The target is a DUF6875 domain-containing protein from Mycobacteriales, possibly a single domain of it: MNRHSAKLAAFRTPDLSVPLSTLAGPTPPAVSEWEFGTVKHWATNWLSKAHPDLGRTGAVCPFTGTSIKKHLFWVAFVRGNNLDHASMVGLLEEIAAALPVLPPVDRPESIYKAVVVVFPEVTEFRQIDAVQDECKNAFVKRGLMVGQFYPGHQEEGLRNPDFRPLDAPFAMLAVRHMVVTDYPFLRGNENWIAAHAARFARRFRRTRARRLPTDLAT

The starting design is a 64-residue minibinder: MDFLVFLDDEELVELFIKILEDLFKSGNHELADEFYREASEFLSDYDPDLKREFERRFKKLVKR

Backbone model:
């Protein structure tokens, strides 16, 4: 029996307008097996794997594989193609507030906790960019990163201008805790630079004071 | 994309030095000193060779 590893397959609270699901559970309501399978395949076979055009060794996302194994890679699905901008921003704020209370609650800032909101029917991708752009400043101040993905996304890889890290099967918005190596994405703003440095000075100090043998993520 | 990161250890020291350079340029000298101390102590446990390289490059940075 794996009661210790019997991870929560779904998460709901009154303060969250959509349910969250892990990739290990059944297909969530309001999505097809194909839609859920497509996201699972993208996360497990693309994000979690190395890529020849990445320009470094290791997986495209170095955290996703562990996040999936720990059942901390959460997804939500939102139907519709004419979604309201303020409603999408509000949803990301709900998710930011929920992130500390996602299991495990004794590690509220785990770098392995990620939430990806999938919009299978959205085709106006500038809307996704606009929501991400609006959320970024407040999220960085709180120690969070918000990202976007959609089919045909043209953003270049950090190490290879031919790599398309944000090209994905659906429009998506993702939220996670900031990691120290997010710094290149913050250098354009003195307030973000200061927030990042202060956060990681505190994280380094907390790690040392606890004398844990592991890593920065705790 | 802001969401994707790299974990190449050879670049970790370069990253920390860039953070310190940017903090000094923005006038955040107290925060820069705090970040240096805490990053150096982190590197002591993480990889002592990286700590030595970080301190060497920091000394060069502050001598200018």
């Amino acid at each position: 029996m794996n009661r210790h590893s019997a991870k929560l397959a779904a998460f709901r609270t009154p303060d969250l307008s959509v349910p969250l699901s892990t990739l290990a559970g059944p297909t969530p309501p309001a999505v097809s097996e194909w839609e859920f399978g497509t996201v699972k395949h993208w996360a497990t076979n693309w994000l979690s794997k190395a890529h020849p055009d990445l320009g470094r060794t290791g997986a495209v996302c170095p955290f996703t594989g562990t996040s999936i194994k720990k059942h901390l890679f959460w997804v939500a699905f939102v139907r519709g193609n004419n979604l309201d901008h303020a409603s999408m921003v509000g949803l990301l704020e709900e998710i930011a507030a929920a992130l500390p209370v996602l299991p495990p609650v004794d590690r509220p800032e785990s770098i392995y906790k990620a939430v990806v909101v999938v919009f299978p029917e959205v085709t106006e991708f500038r809307q996704i960019d606009a929501v991400q752009d609006e959320c970024k400043n407040a999220f960085v101040k709180r120690g969070l990163m918000v990202g976007q993905f959609y089919p045909g996304h043209q953003e270049e890889g950090l190490r290879n201008p031919d790599f398309r890290p944000l090209d994905a099967p659906f429009a998506m918005l993702a939220v996670r805790h900031m990691v120290v190596t997010d710094y290149p994405f913050l250098r354009g703003n003195e307030n973000w630079i200061a927030a990042h440095a202060a956060r990681f000075a505190r994280r380094f100090r907390r790690t040392r004071a606890r004398r844990l043998p592991t890593d920065l993520a705790t | 994309m802001d969401f994707l990161v790299f974990l190449d250890d050879e670049e970790l020291v370069e990253l920390f030095i860039k953070i310190l350079e940017d903090l000094f340029k923005s006038g955040n000298h107290e925060l820069a000193d705090e970040f240096y101390r805490e990053a150096s102590e982190f590197l002591s446990d993480y990889d002592p060779d990286l700590k030595r390289e970080f301190e060497r490059r920091f000394k060069k940075l502050v001598k200018r």

The site centers on a helical surface of the target, where Y183, I193, A197 and F204 offer nonpolar packing, bordered by R187, E190, R205 and R208. The binder lays two helices against it, and its N-terminal loop reaches toward the target's P62, F149 and R176. Below, residues numbered under 50 are the binder's and the rest are the target's. All structures and outcomes here are a model's predictions, plausible but untested by experiment.

The first trial swaps F to V at position 3 and E to D at position 38. Loop residue F3 rests on R176, while E38, in the second helix, lies against A201, F204 and R205 and forms salt bridges with R205 and R208. The pair is predicted to destabilize the complex severely. The binder shifts, V3 meets V180, and D38 loses F204 and R208, perhaps for lack of reach.

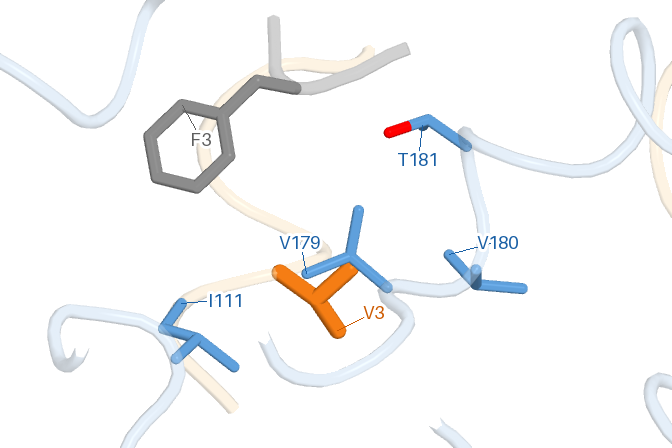
F to V at position 3 (old binder overlaid on the new pose) near I111, V179, V180 and T181, with the old side chain gray, the new one orange and the target's residues blue. Dashes in these pictures mark polar contacts in a single prediction; the text follows the consensus of the predictions, so the two can differ.

Trial 2 changes the same residues, with the same starting contacts: F to D at position 3 and E to Y at position 38. It comes out behind in the prediction. In a shifted pose, D3 hydrogen-bonds to V180 and T181, and Y38 leans on F200 and F204. The arginine pairings are gone, and F16 and F35 leave F204, which may outweigh the gains.

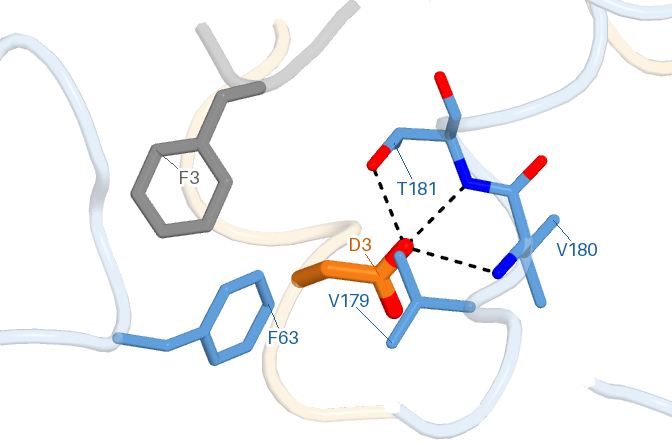
F to D at position 3, old binder overlaid, with the target's F63, V179, V180 and T181.

Trial 3 swaps K to I at position 18 and F to Y at position 42. K18, in the first helix, sits near the like-charged R187, and F42, in the second, contacts F204. Together they are predicted to stabilize the complex, and this becomes the baseline. I18 packs against Y183 and R187, while Y42 keeps F204. Trading repulsion for packing is a likely explanation, though neither swap is tested alone.

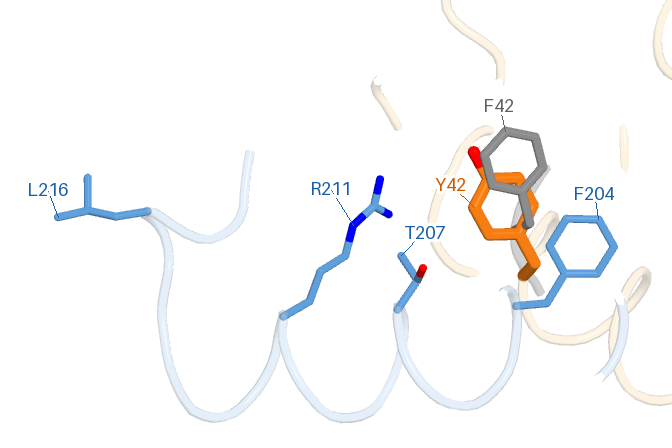
F to Y at position 42, with the target's F204, T207, R211 and L216.

Trial 4 combines I to V at position 19, which rests on Y183, with E to D at position 38, which touches A201, F204 and the nearby arginines. The variant comes out far behind in the prediction. V19 still meets Y183, and D38 pairs with both arginines, though it loses A201. These modest differences do not explain so large a drop.

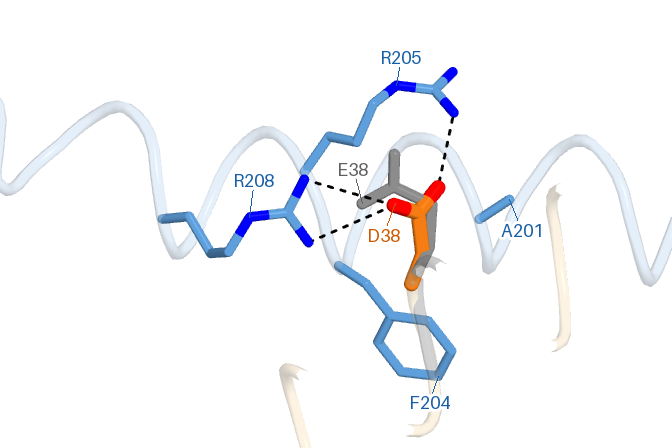
E to D at position 38, with the target's A201, F204, R205 and R208.

In trial 5 the swaps are F to N at position 3 and F to V at position 35. In this baseline's model, F3 lies against I111, V180, F200 and F204, and F35 covers A197 and F204 from the second helix. The predicted destabilization is severe, and no reliable pose emerges. Removing both rings probably strips away too much nonpolar surface.

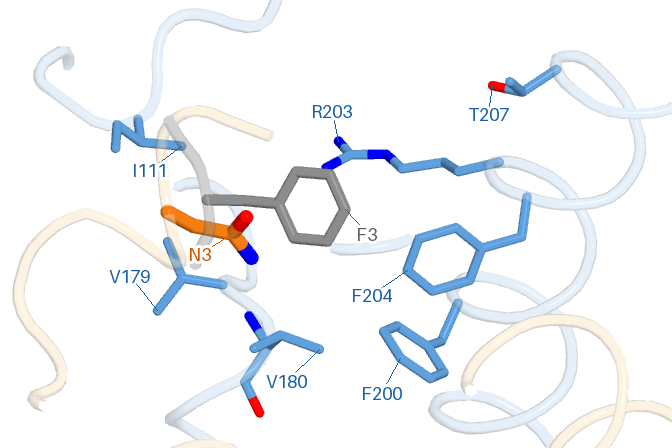
F to N at position 3, with the target's I111, V179, V180, F200, R203, F204 and T207.

Trial 6 alters the first helix with F to L at position 16, a contact for F204, and I to S at position 18, a contact for Y183 and R187. The design falls behind in the prediction. L16 still reaches F204, but S18 only grazes Y183, and the binder's E11 loses a salt bridge to R159. Thinner packing may be the cause.

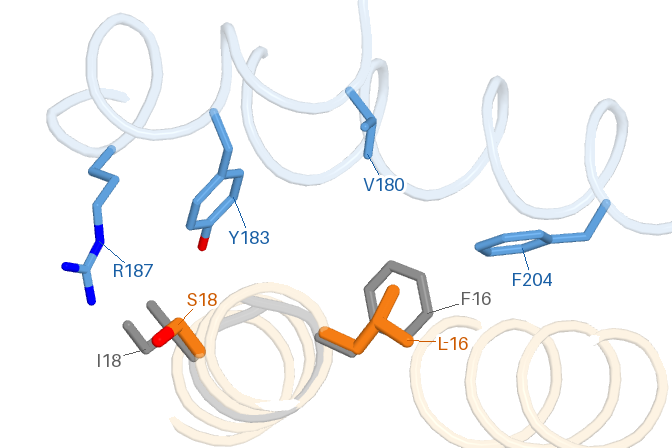
F to L at position 16 and I to S at position 18, with the target's V180, Y183, R187 and F204.

Trial 7 swaps L to W at position 23, which sits on I193 and A197, and Y to L at position 42, which sits on F204. This is predicted to destabilize the complex greatly, leaving no trustworthy pose. Tryptophan may be too bulky for its spot, or leucine a poor substitute for the ring.

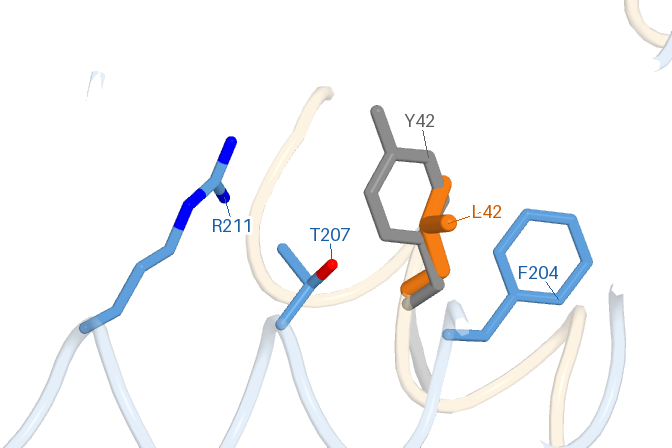
Y to L at position 42, the variant overlaid on the earlier pose, with the target's F204, T207 and R211.

Trial 8 makes I to Y at position 19 and D to Y at position 22. Both original residues touch Y183, and D22 also hydrogen-bonds to it and pairs with R187. The result lands far behind in the prediction, without a dependable pose. The new rings plausibly crowd Y183, and tyrosine cannot supply the aspartate's charge.

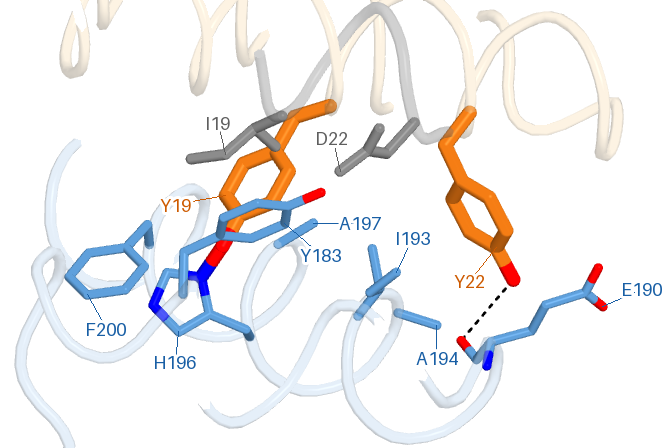
I to Y at position 19 and D to Y at position 22, with the target's Y183, E190, I193, A194, H196, A197 and F200.

Trial 9 swaps M to S at position 1, modelled against T207, and S to I at position 26, a first-helix residue against E190. It comes out ahead in the prediction, and both swaps join the baseline. S1 hydrogen-bonds to E155, I26 spans E190 and I193, and D22 also settles on I193. Better coverage of I193 may help, as may the new hydrogen bond.

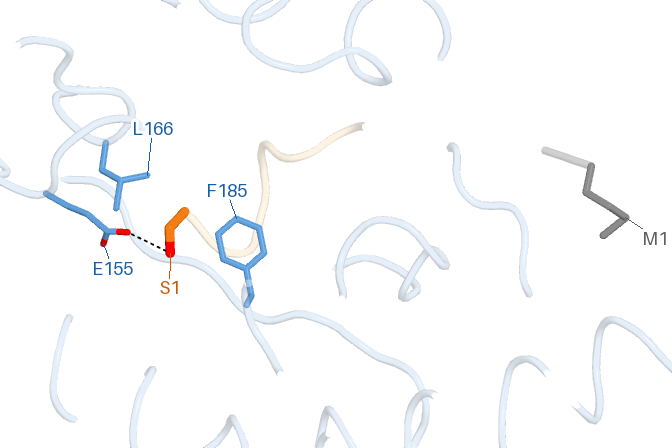
M to S at position 1, old binder overlaid, with the target's E155, L166 and F185.

Trial 10 makes D to L at position 2 and F to G at position 6. D2 has hydrogen bonds to Q132 and R176, a salt bridge to K136, and packing against M145 and F185; F6 just brushes R56, R159 and T181. Predicted stability is essentially unchanged, so the baseline stays. L2 moves to L216 and G6 has no lasting partner, suggesting that D2's network is dispensable.

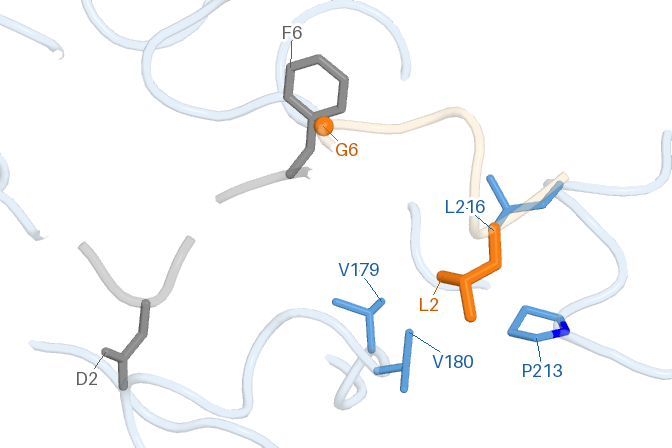
D to L at position 2 and F to G at position 6, old binder overlaid, with the target's V179, V180, P213 and L216.

Trial 11 pairs F to G at position 6, removing that lightly engaged ring, with D to E at position 45, a second-helix residue with no regular partner. The prediction puts it level with the baseline. G6 makes backbone hydrogen bonds to R56 and R159, and E45 pairs with R211, but these peripheral contacts seem to add little.

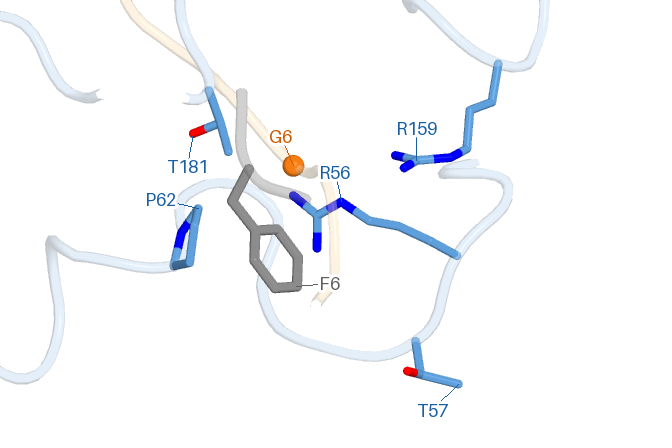
F to G at position 6, with the target's R56, T57, P62, R159 and T181.

Trial 12 swaps S to E at position 1, which hydrogen-bonds to E155, and D to A at position 22, which engages Y183, R187 and I193. A large destabilization of the complex is predicted. The pose moves: E1 binds around S110 and R203, A22 only skims I193 and A197, and I19 leaves Y183. Losing the aspartate's polar contacts may unseat the first helix, though E1 could contribute.

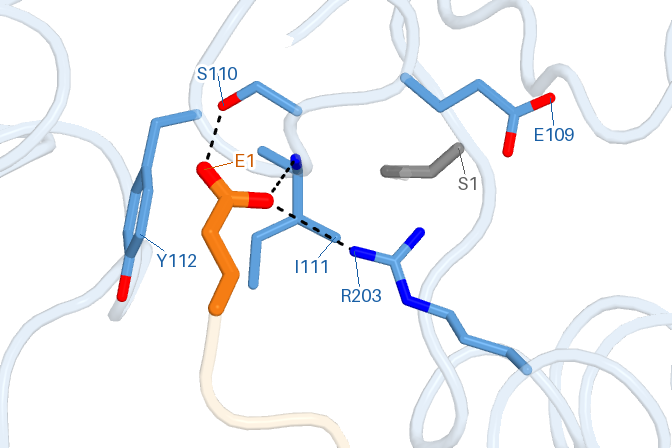
S to E at position 1, old binder overlaid, with the target's E109, S110, I111, Y112 and R203.

Trial 13 combines D to L at position 2, giving up the network around Q132, K136 and R176, with D to E at the unengaged position 45. It comes out neither ahead nor behind in the prediction. The pose shifts, L2 finds no stable partner, and E45 hardly reaches R208. Again, D2 appears optional.

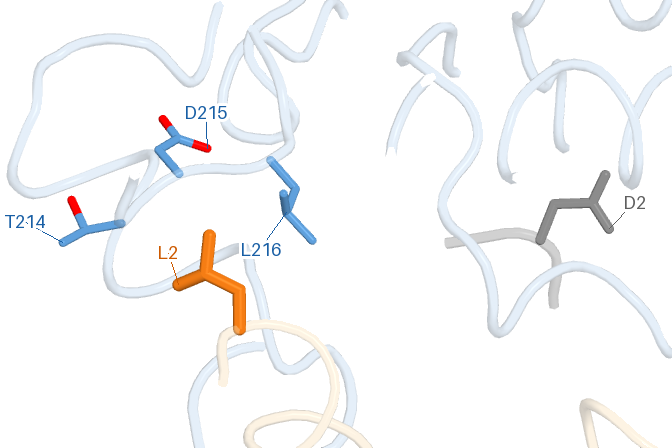
D to L at position 2, old binder overlaid, with the target's T214, D215 and L216.

In trial 14, I to Y at position 19, against Y183, accompanies Y to Q at position 46, which has no consistent target contact. The pair is predicted to destabilize the complex sharply, and the binder cannot be placed with confidence. Crowding by Y19, shared with trial 8, is the likelier cause, although Y46 could matter to the binder's own fold.

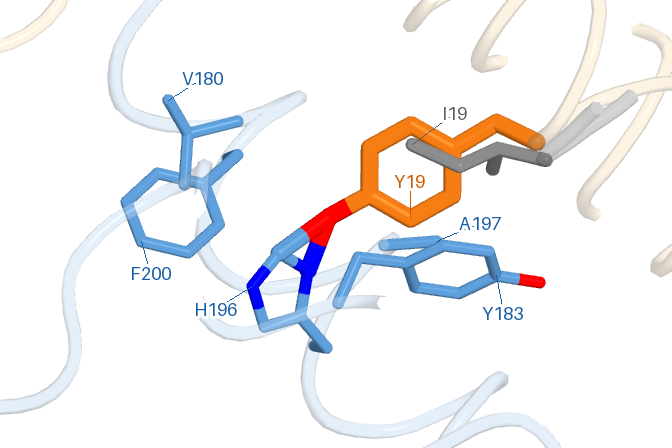
I to Y at position 19, with the target's V180, Y183, H196, A197 and F200.

Trial 15 swaps L to G at position 4, which rests on C61, F149 and P165, and I to V at position 19, on Y183. The prediction shows no real change. The pose shifts and G4 loses its contacts, while V19 keeps Y183 and D2 finds R203. Valine seems tolerable here, which points toward D38 as the problem in trial 4.

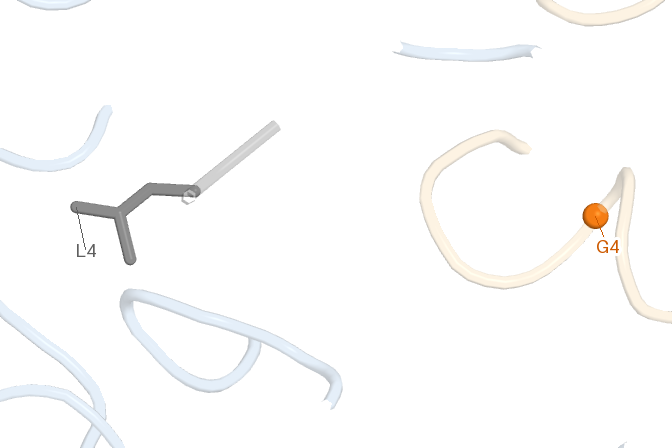
L to G at position 4, old binder overlaid, with no target residue near enough to draw.

Trial 16 makes D to Y at position 22, the partner of Y183 and R187, and I to N at position 26, which covers E190 and I193. This comes out far behind in the prediction. Y22 lies on E190 and I193, having lost Y183 and R187, and both N26 and L23 are off I193. Lost polar anchoring and poorer packing may each play a part.

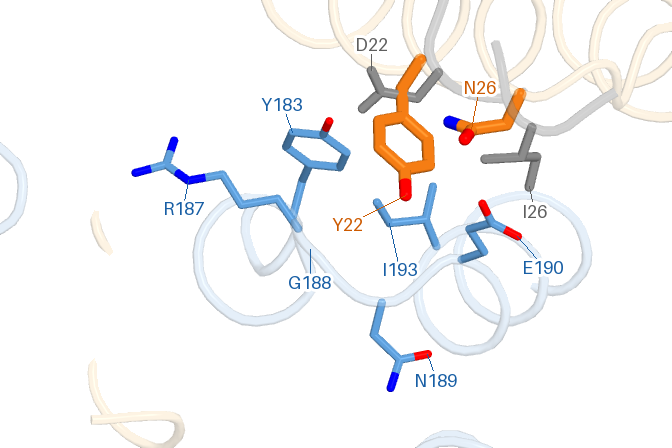
D to Y at position 22 and I to N at position 26, with the target's Y183, R187, G188, N189, E190 and I193.

Trial 17 swaps L to P at position 15, which touches V180, T181 and Y183, and F to E at position 35, which covers A197 and F204. The complex is predicted to be much less stable, with no credible pose. Proline probably disrupts the first helix, and glutamate would put a charge on a nonpolar patch.

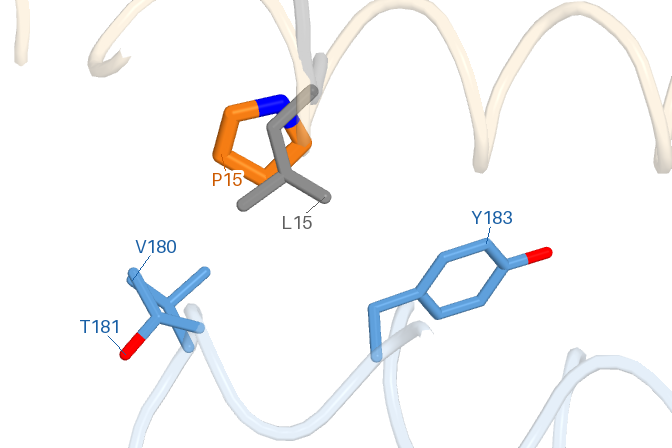
L to P at position 15, the variant overlaid on the earlier pose, with the target's V180, T181 and Y183.

Trial 18 makes V to F at position 5, lightly touching P62, F63, T181 and D182, and D to W at the unengaged position 45. It ties with the baseline in the prediction. F5 only brushes P62 and F63, and W45 meets L212, so extra bulk at the margins appears to bring little.

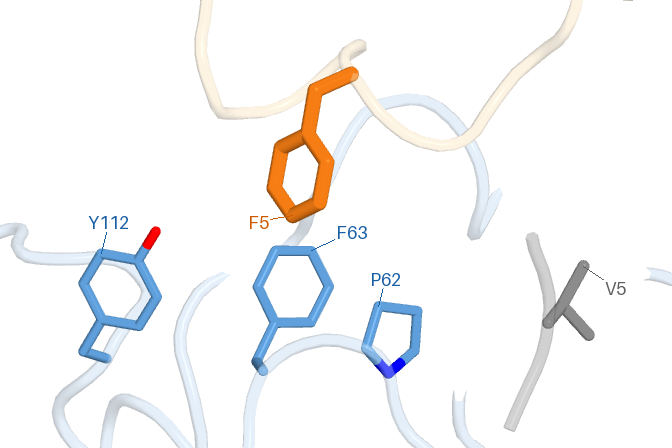
V to F at position 5, old binder overlaid, with the target's P62, F63 and Y112.

The best design is the baseline from trial 9, which comes out ahead of the start in the prediction and has a confidently modelled interface. It carries M to S at position 1, K to I at position 18, S to I at position 26 and F to Y at position 42: SDFLVFLDDEELVELFIIILEDLFKIGNHELADEFYREASEYLSDYDPDLKREFERRFKKLVKR

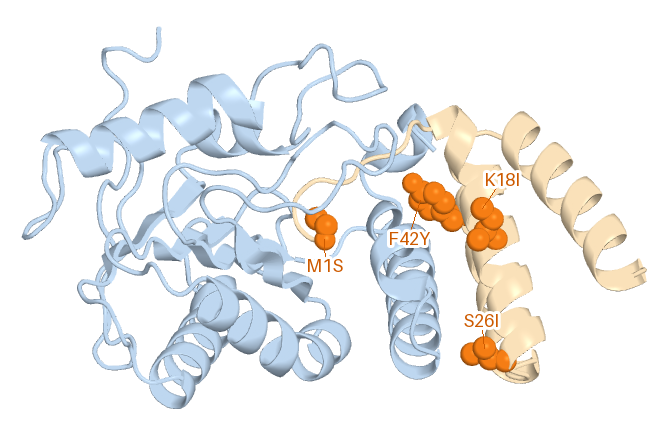
The final complex, with the target pale blue, the binder pale orange and the side chains that differ from the start as orange spheres.

The predictions favor a binder that covers the target's nonpolar helical surface and meets its flanking arginines with acids. On the first helix, that means aliphatic side chains at 15, 18 and 19 around Y183 and at 23 and 26 over I193, with aspartate at 22 for Y183 and R187. On the second, it means aromatic rings at 35 and 42 against F204, and glutamate at 38 for R205 and R208. Since every trial changes two residues, these individual preferences are inferences.

The predictions argue against a positive charge beside R187, large rings at 19, 22 or 23, a shorter acid at 38, proline in the first helix, and a charge at 35. The loop changes partners between models and tolerates swaps at 2, 4, 5 and 6, although F3 is worth keeping, as every variant lacking it falls behind. New contacts from position 45 bring no predicted gain.